# Mutating a minibinder against a Bet v I/Major latex protein domain

The target is a Bet v I/Major latex protein domain-containing protein from Bryopsida.

Target sequence: MAGVALFTPWNEAVEKVIDAPVEKSWAIAGDFLGFPSQHIDKIEHVKGEKGLPGCQRKLLYTNQKGGQNFVVEELVSVDAGEHKVTYKLVETDEIVQPGQEAYIQLTAESEGKTRIKWPFRFTSTQFDREMLTQIYQHLFNTWAGELERRARE

Starting binder sequence: SEEEERELKLLQRFFDVLGQPDQPFPEEVVIGALIDAAEKQSIEVVERALEYARKKLREGSEVMEEVVRELEKVLEKKRRREQ

Folding the sequences together gives this model.
Amino acid sequence: MAGVALFTPWNEAVEKVIDAPVEKSWAIAGDFLGFPSQHIDKIEHVKGEKGLPGCQRKLLYTNQKGGQNFVVEELVSVDAGEHKVTYKLVETDEIVQPGQEAYIQLTAESEGKTRIKWPFRFTSTQFDREMLTQIYQHLFNTWAGELERRARE
Amino acid sequence: SEEEERELKLLQRFFDVLGQPDQPFPEEVVIGALIDAAEKQSIEVVERALEYARKKLREGSEVMEEVVRELEKVLEKKRRREQ
Repeated sequence: MAGVALFTPWNEAVEKVIDAPVEKSWAIAGDFLGFPSQHIDKIEHVKGEKGLPGCQRKLLYTNQKGGQNFVVEELVSVDAGEHKVTYKLVETDEIVQPGQEAYIQLTAESEGKTRIKWPFRFTSTQFDREMLTQIYQHLFNTWAGELERRARE
Repeated sequence: SEEEERELKLLQRFFDVLGQPDQPFPEEVVIGALIDAAEKQSIEVVERALEYARKKLREGSEVMEEVVRELEKVLEKKRRREQ
């Protein structure tokens, strides 16, 4: 089948262990409208009912030129028992964003430590996949560090 | 080695992206990702990447000033671990 792109369920994944208990970490990470990282200027609830599939959040961030860019993400599912949130990209003013679909899942690594996995997939070949994975690992590390800080407060 | 050349080329792609005024990511995020990637590399790869960044700085790339400083920190850290 020449020319047909076959998508794997998840193209890449990044993960990190943080020094915080899983339940406290989940209380923050499971809030789809919560603050995701220091690189995001603002989160807006733009559609749907909070905490339910179809809820949309708009993330505003500052670009290299000092203007603002945005992504809009839609909550696909929440599994509180498995500490898993699945979401997808709906709209952006960027050319392409990796993480067209993604989920975050938390597991207890040990007492007081949480393993966080962030599998994602993208449908674009416009960006260097290896470089984008490194950028997303960095963004994820930043987000996980802020999560850790909040969960330990 | 072939692996070392691939890793150096990855770091060089970050330098190229940082030189593009219309790239979509905040500069600090790209620099942070570059440093994260460099932390994983051998001293030789980081030294070669640093030489490239210094060349870009001499050619007038202002953003390379911060890149050079950060790579020097990475290299110093790695050299101390060898002792």

All structures and outcomes here are computed predictions, not measurements, and real binding may differ.

Round 1. The starting binder receives V30->L + Q41->A + S61->V. Neither V30, in helix 2, nor the loop residues Q41 and S61 touch the target consistently. Predicted affinity increases, and this becomes the working design. L30 now rests against target F127 and I135, and binder D22 gains a salt bridge to target K65. A41 and V61 make no lasting contact, so leucine's longer hydrophobic reach is the likeliest cause, though it is not tested alone.

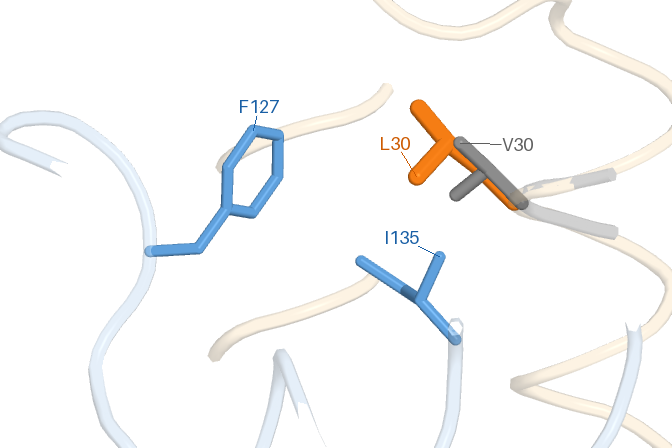
V30->L beside target F127 and I135, with the old side chain gray, the new one orange and target residues blue. Dashes in these pictures mark polar contacts in a single prediction; a bond that most other predictions lack is treated as absent in the text.

Round 2. Next comes L10->F + G32->A. In helix 1, L10 lies against target E130 and M131, while G32 in helix 2 grazes target H138. The variant ranks lower and is dropped. F10 adds target Q134 and A32 presses on H138, but binder D22 loses its salt bridge. The added bulk may shift the binder enough to outweigh the new packing.

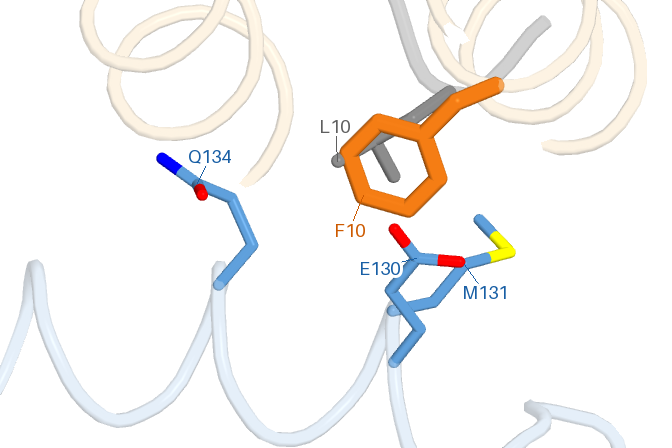
L10->F with target E130, M131 and Q134.

Round 3. L10->Y + F14->T changes two residues a turn apart in helix 1. L10 touches target E130 and M131, and F14 covers target M131, Q134 and I135. The modelled interaction gets much weaker, and the binder cannot be placed reliably. Trading a phenyl ring for small, polar threonine plausibly removes important packing, although tyrosine may contribute.

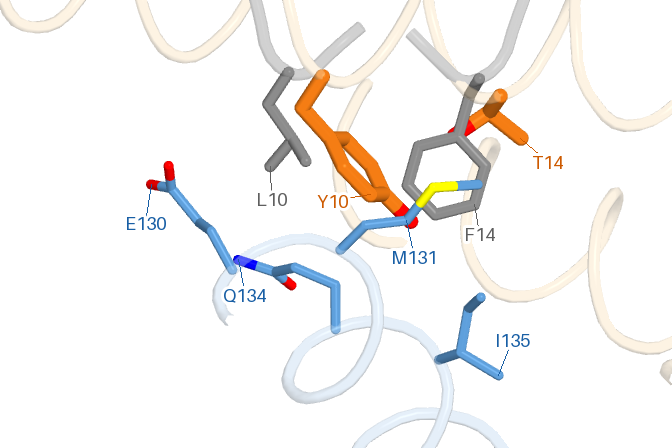
L10->Y + F14->T near target E130, M131, Q134 and I135.

Round 4. The mutations are R13->E + F14->Y. Binder R13 forms salt bridges with target D128 and E130 and, like F14, touches target M131. This variant is predicted to bind more weakly. E13 loses both bridges and brings a negative charge to an acidic patch, a likely penalty. Y14 hydrogen-bonds to target Q134, but any benefit is too small to rescue the pair.

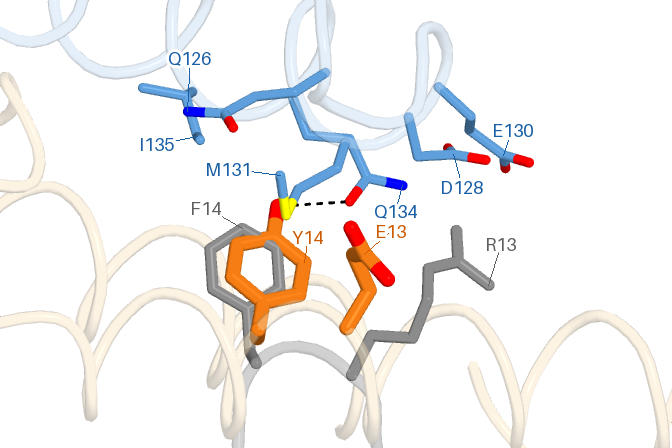
R13->E + F14->Y among target D128, E130, M131, Q134 and I135.

Round 5. L10->S + Q23->T + G32->Y spans the interface. L10 meets target E130 and M131, loop residue Q23 has packing and a backbone hydrogen bond with target Q64, and G32 skims target H138. Predicted affinity decreases sharply. With no trustworthy placement of the binder, lost packing at position 10 and crowding at 32 are only guesses.

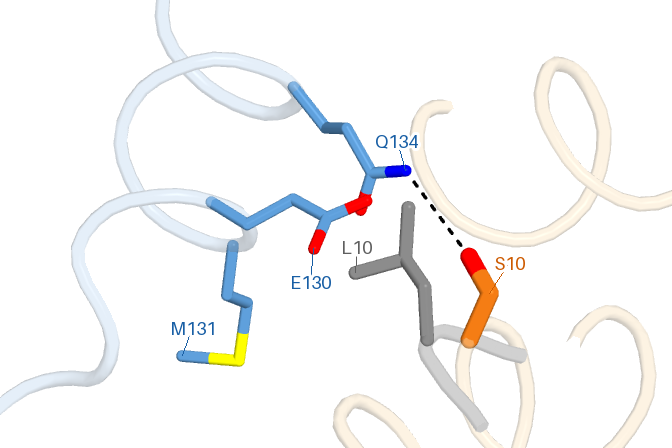
L10->S beside target E130, M131 and Q134.

Round 6. F14->V + F25->M replaces two aromatic rings. F14 covers target M131, Q134 and I135, while F25 reaches from the loop to target I95, F127, I135 and Y136. The result ranks below the working design. V14 retains only M131, and M25 only F127 and I135. Neither replacement seems to fill the space as well as a broad, flat ring.

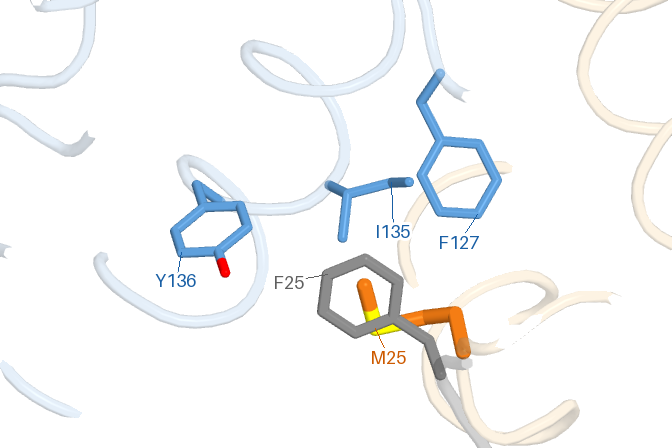
F25->M with target F127, I135 and Y136, the old binder laid onto the new pose.

Round 7. F25->Y + A33->N alters the loop ring that sits among hydrophobic target residues, and the helix 2 alanine that touches target Q134, I135 and H138. The binder is predicted to bind far more weakly, and no dependable arrangement emerges. Both mutations add polar groups at closely packed sites, where shedding water may cost more than it returns.

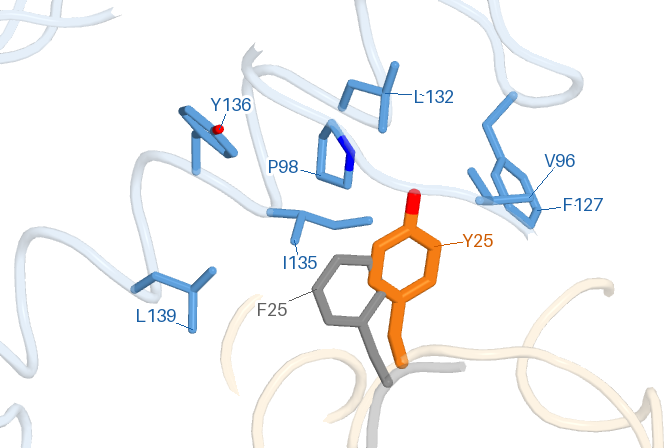
F25->Y amid target F127, L132, I135, Y136 and L139.

Round 8. In L10->F + Q23->Y, the outgoing leucine contacts target E130 and M131, and the glutamine target Q64. Predicted affinity is essentially unchanged, so the working design stays. F10 again adds target Q134, while Y23 keeps the backbone hydrogen bond to Q64 and leans on target M131. This hints that G32->A was the liability in round 2, unless Y23 is offsetting a cost of F10.

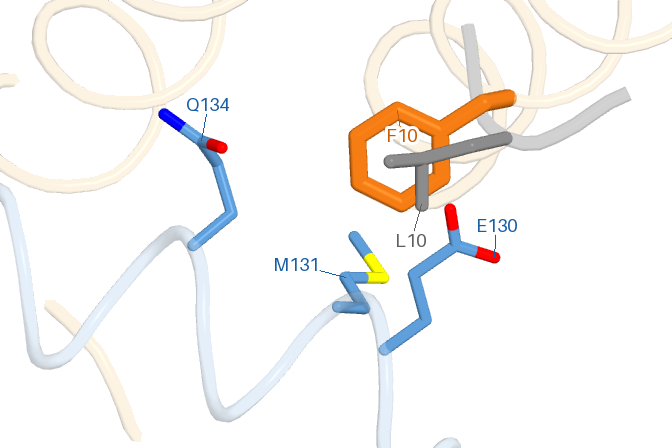
L10->F against target E130, M131 and Q134.

Round 9. F14->L + F25->Y returns to the two binder rings that share target I135. The modelled interaction gets weaker. L14 touches only target M131, and Y25 keeps target F127 and I135 but loses I95 and Y136. As with valine, being hydrophobic does not appear to be enough at position 14; shape probably matters too.

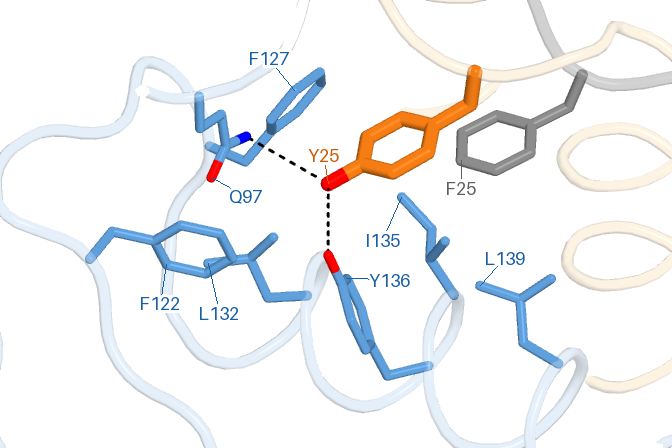
F25->Y surrounded by target F122, F127, L132, I135, Y136 and L139.

Round 10. This round tests F14->W + E27->Q. F14 lies across target M131, Q134 and I135, and E27, at the start of helix 2, rests on target Q64. The design ranks much lower, and its position on the target is too uncertain to read contacts from. Tryptophan may be too large for the site, though the lost charge at 27 could also matter.

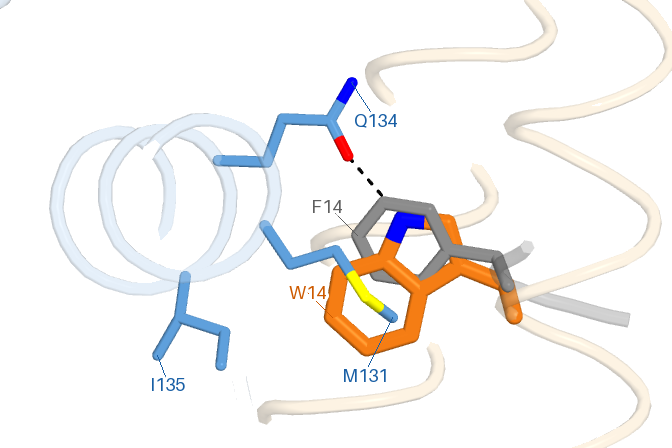
F14->W with target M131, Q134 and I135.

Round 11. F14->Y + K40->N pairs the same ring with a helix 2 lysine that only brushes target Q134. Predicted affinity decreases. Y14 keeps target M131 and I135, but Q134 slips away from binder positions 14, 33 and 40. Looser packing around this target glutamine is a plausible cause, and either mutation could be responsible.

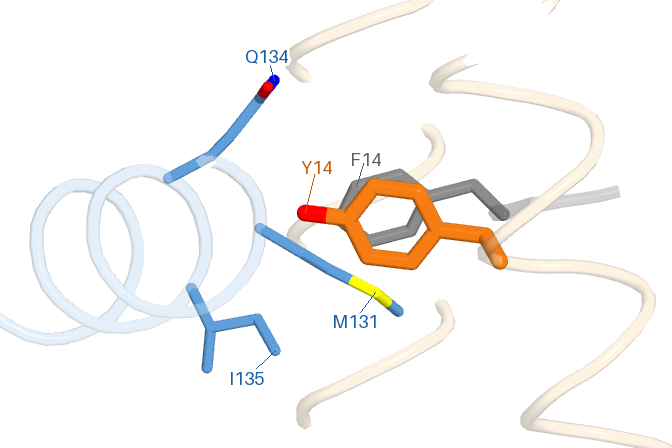
F14->Y next to target M131, Q134 and I135.

Round 12. With L10->P + E27->F, the contacts at stake are L10's with target E130 and M131 and E27's with target Q64. Weaker binding is predicted. F27 still meets Q64, but P10 hardly reaches target E130 and Q134 and leaves M131. Proline also lacks the backbone NH that a helix uses for hydrogen bonding, so it may distort helix 1.

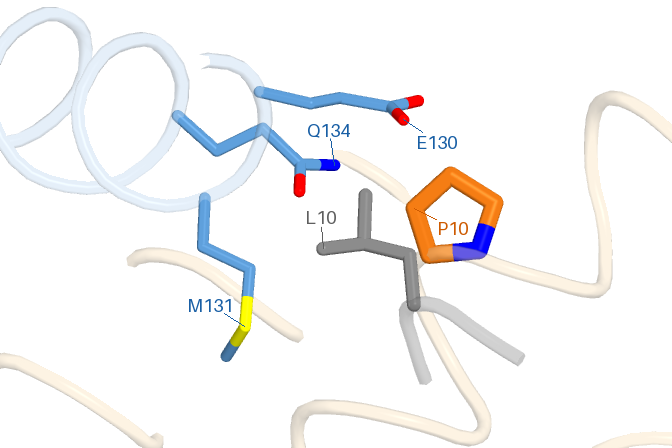
L10->P near target E130, M131 and Q134.

Round 13. E27->S + G32->A + A33->S falls entirely in helix 2. E27 contacts target Q64, G32 grazes target H138, and A33 nestles against target Q134, I135 and H138. The variant ranks lower. S27 nearly lets go of Q64, A32 meets H138, and S33 loses H138 while gaining a backbone hydrogen bond to Q134. That bond may not repay the disturbed packing.

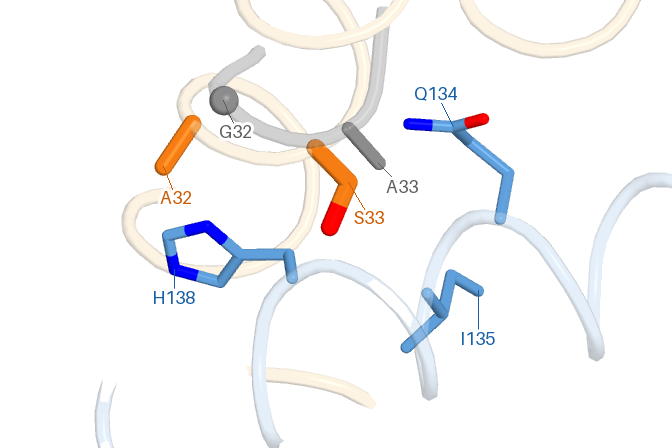
G32->A + A33->S facing target Q134, I135 and H138.

Round 14. Now the binder takes R13->G + D22->P + L30->V. R13 pairs with target D128 and E130, D22 with target K65, and L30 touches target F127 and I135. The modelled interaction weakens. G13 makes only glancing contact with target M131, and neither P22 nor V30 engages the target. Lost salt bridges and lost packing probably both count.

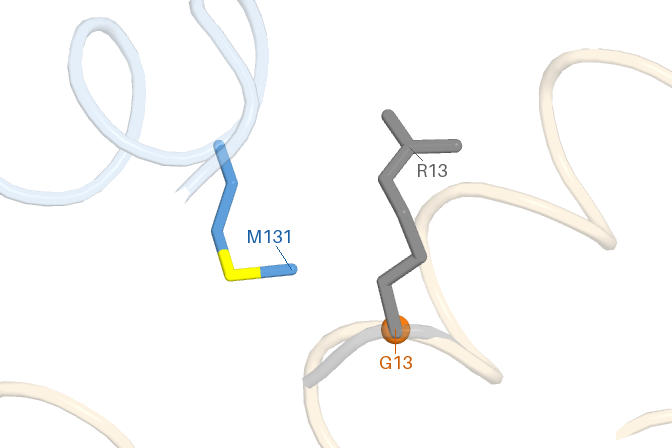
R13->G beside target M131, with the old binder superimposed on the new pose.

Round 15. F14->Y + F25->W keeps both positions aromatic. F14 covers target M131, Q134 and I135, and F25 meets target I95, F127, I135 and Y136. Predicted affinity falls steeply. Y14 loses Q134, as does binder A33, W25 loses I95, and binder D22 gives up its salt bridge. Enlarging both rings may spoil the fit, although these losses only partly explain so large a drop.

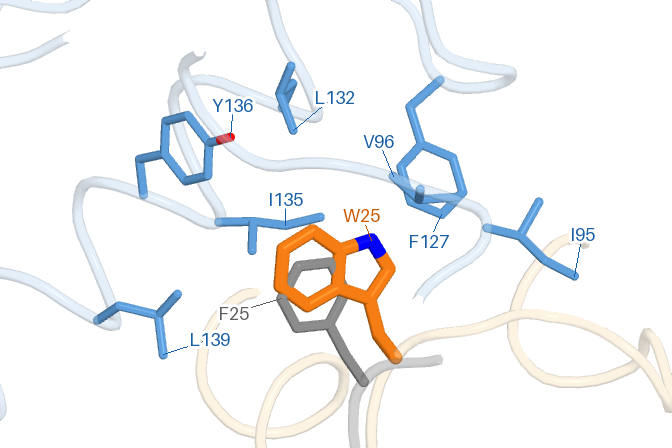
F25->W among target I95, F127, I135, Y136 and L139.

Round 16. V17->I + A33->V adds a little bulk to helices 1 and 2. V17 touches target F127 and M131, and A33 target Q134, I135 and H138. The design ranks far lower. Both new residues keep the same partners, and binder L10 loses M131, so the contacts say little about the size of the effect. Branched valine may simply not fit where alanine did.

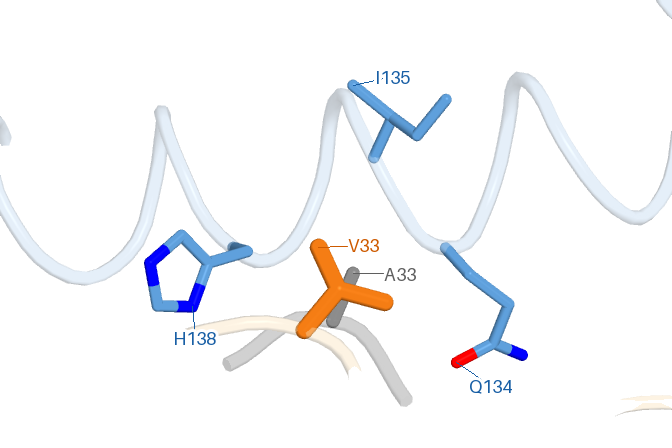
A33->V against target Q134, I135 and H138.

Round 17. The working design, still that of round 1, receives F15->I + Q23->S. F15 in helix 1 has no lasting target contact, while Q23 has packing and a backbone hydrogen bond with target Q64. The variant is predicted to bind more tightly, and both mutations are kept. S23 hydrogen-bonds to Q64 through side chain and backbone and touches target F127. Binder V17 and D22 also gain backbone hydrogen bonds to Q64. Small serine may let the loop settle closer, though I15 could help indirectly.

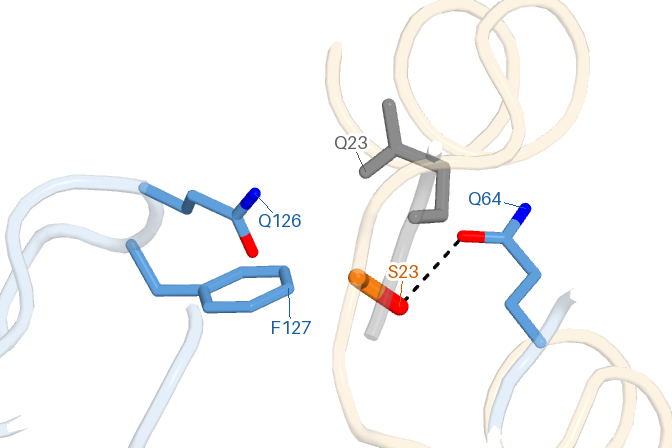
Q23->S with target Q64, Q126 and F127.

Round 18. P21->S + P24->H replaces two loop prolines, which rest on target Q64 and E94 respectively. The modelled interaction gets stronger, making this the working design. H24 hydrogen-bonds to E94 and meets target Q126 through packing and a backbone hydrogen bond. S21 only skims target Q64 and K65. Binder S23 loses its side-chain bond to Q64 but keeps its backbone bonds. The gain may come from histidine's polar ring, a less constrained loop, or both.

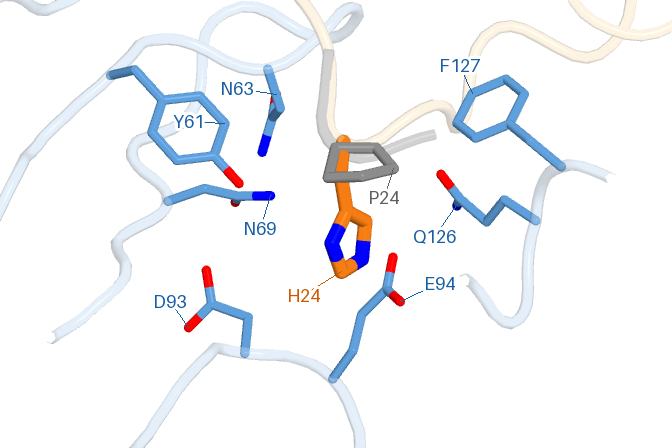
P24->H near target Y61, N63, E94, Q126 and F127.

Round 19. S23->Y + H24->V changes the serine whose backbone bonds to target Q64 and the histidine that engages target E94 and Q126. Predicted affinity decreases greatly, and the pair is dropped. V24 keeps Q126 but loses E94. Y23 still touches Q64, yet the backbone hydrogen bonds to it from binder positions 18, 22, 23 and 25 disappear. Tyrosine was tolerated in round 8, so either the remodelled loop no longer accommodates it or losing histidine does the damage.

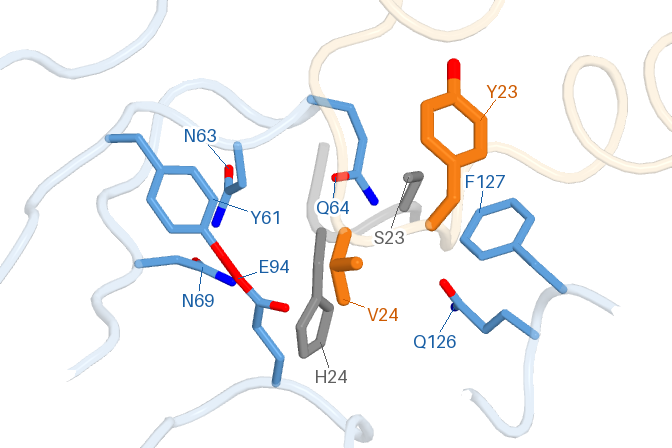
S23->Y + H24->V beside target Q64, E94, Q126 and F127.

The best design is that of round 18, carrying F15->I + P21->S + Q23->S + P24->H + V30->L + Q41->A + S61->V. It ranks far higher than the start, and its interface is predicted with confidence.

Final binder sequence: SEEEERELKLLQRFIDVLGQSDSHFPEEVLIGALIDAAEKASIEVVERALEYARKKLREGVEVMEEVVRELEKVLEKKRRREQ

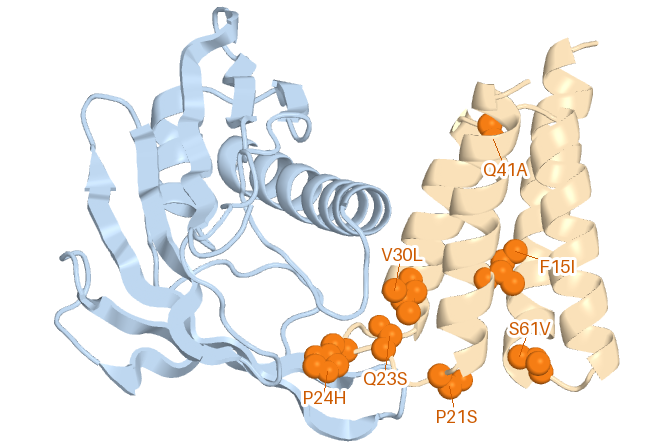
The final complex, with the target pale blue, the binder pale orange and side chains that differ from the start as orange spheres.

The predictions favor a closely fitted hydrophobic core over target F127, M131 and I135. On the binder, this means phenylalanine at 14 and 25, leucine at 30, valine at 17, and leucine or possibly phenylalanine at 10. Helix 2 does best with glycine at 32 and alanine at 33, where it passes target Q134 and H138. Around this core, the predictions favor arginine at 13 facing target D128 and E130, and a loop with serine at 23 and histidine at 24 that hydrogen-bonds to target Q64, E94 and Q126.

They disfavor smaller, larger or more polar replacements for binder F14 and F25, extra bulk at 32 or 33, proline or serine at 10, loss of the positive charge at 13, and loop changes that break the backbone bonds to target Q64. Because the mutations always came in groups, each of these preferences is an inference from combined changes.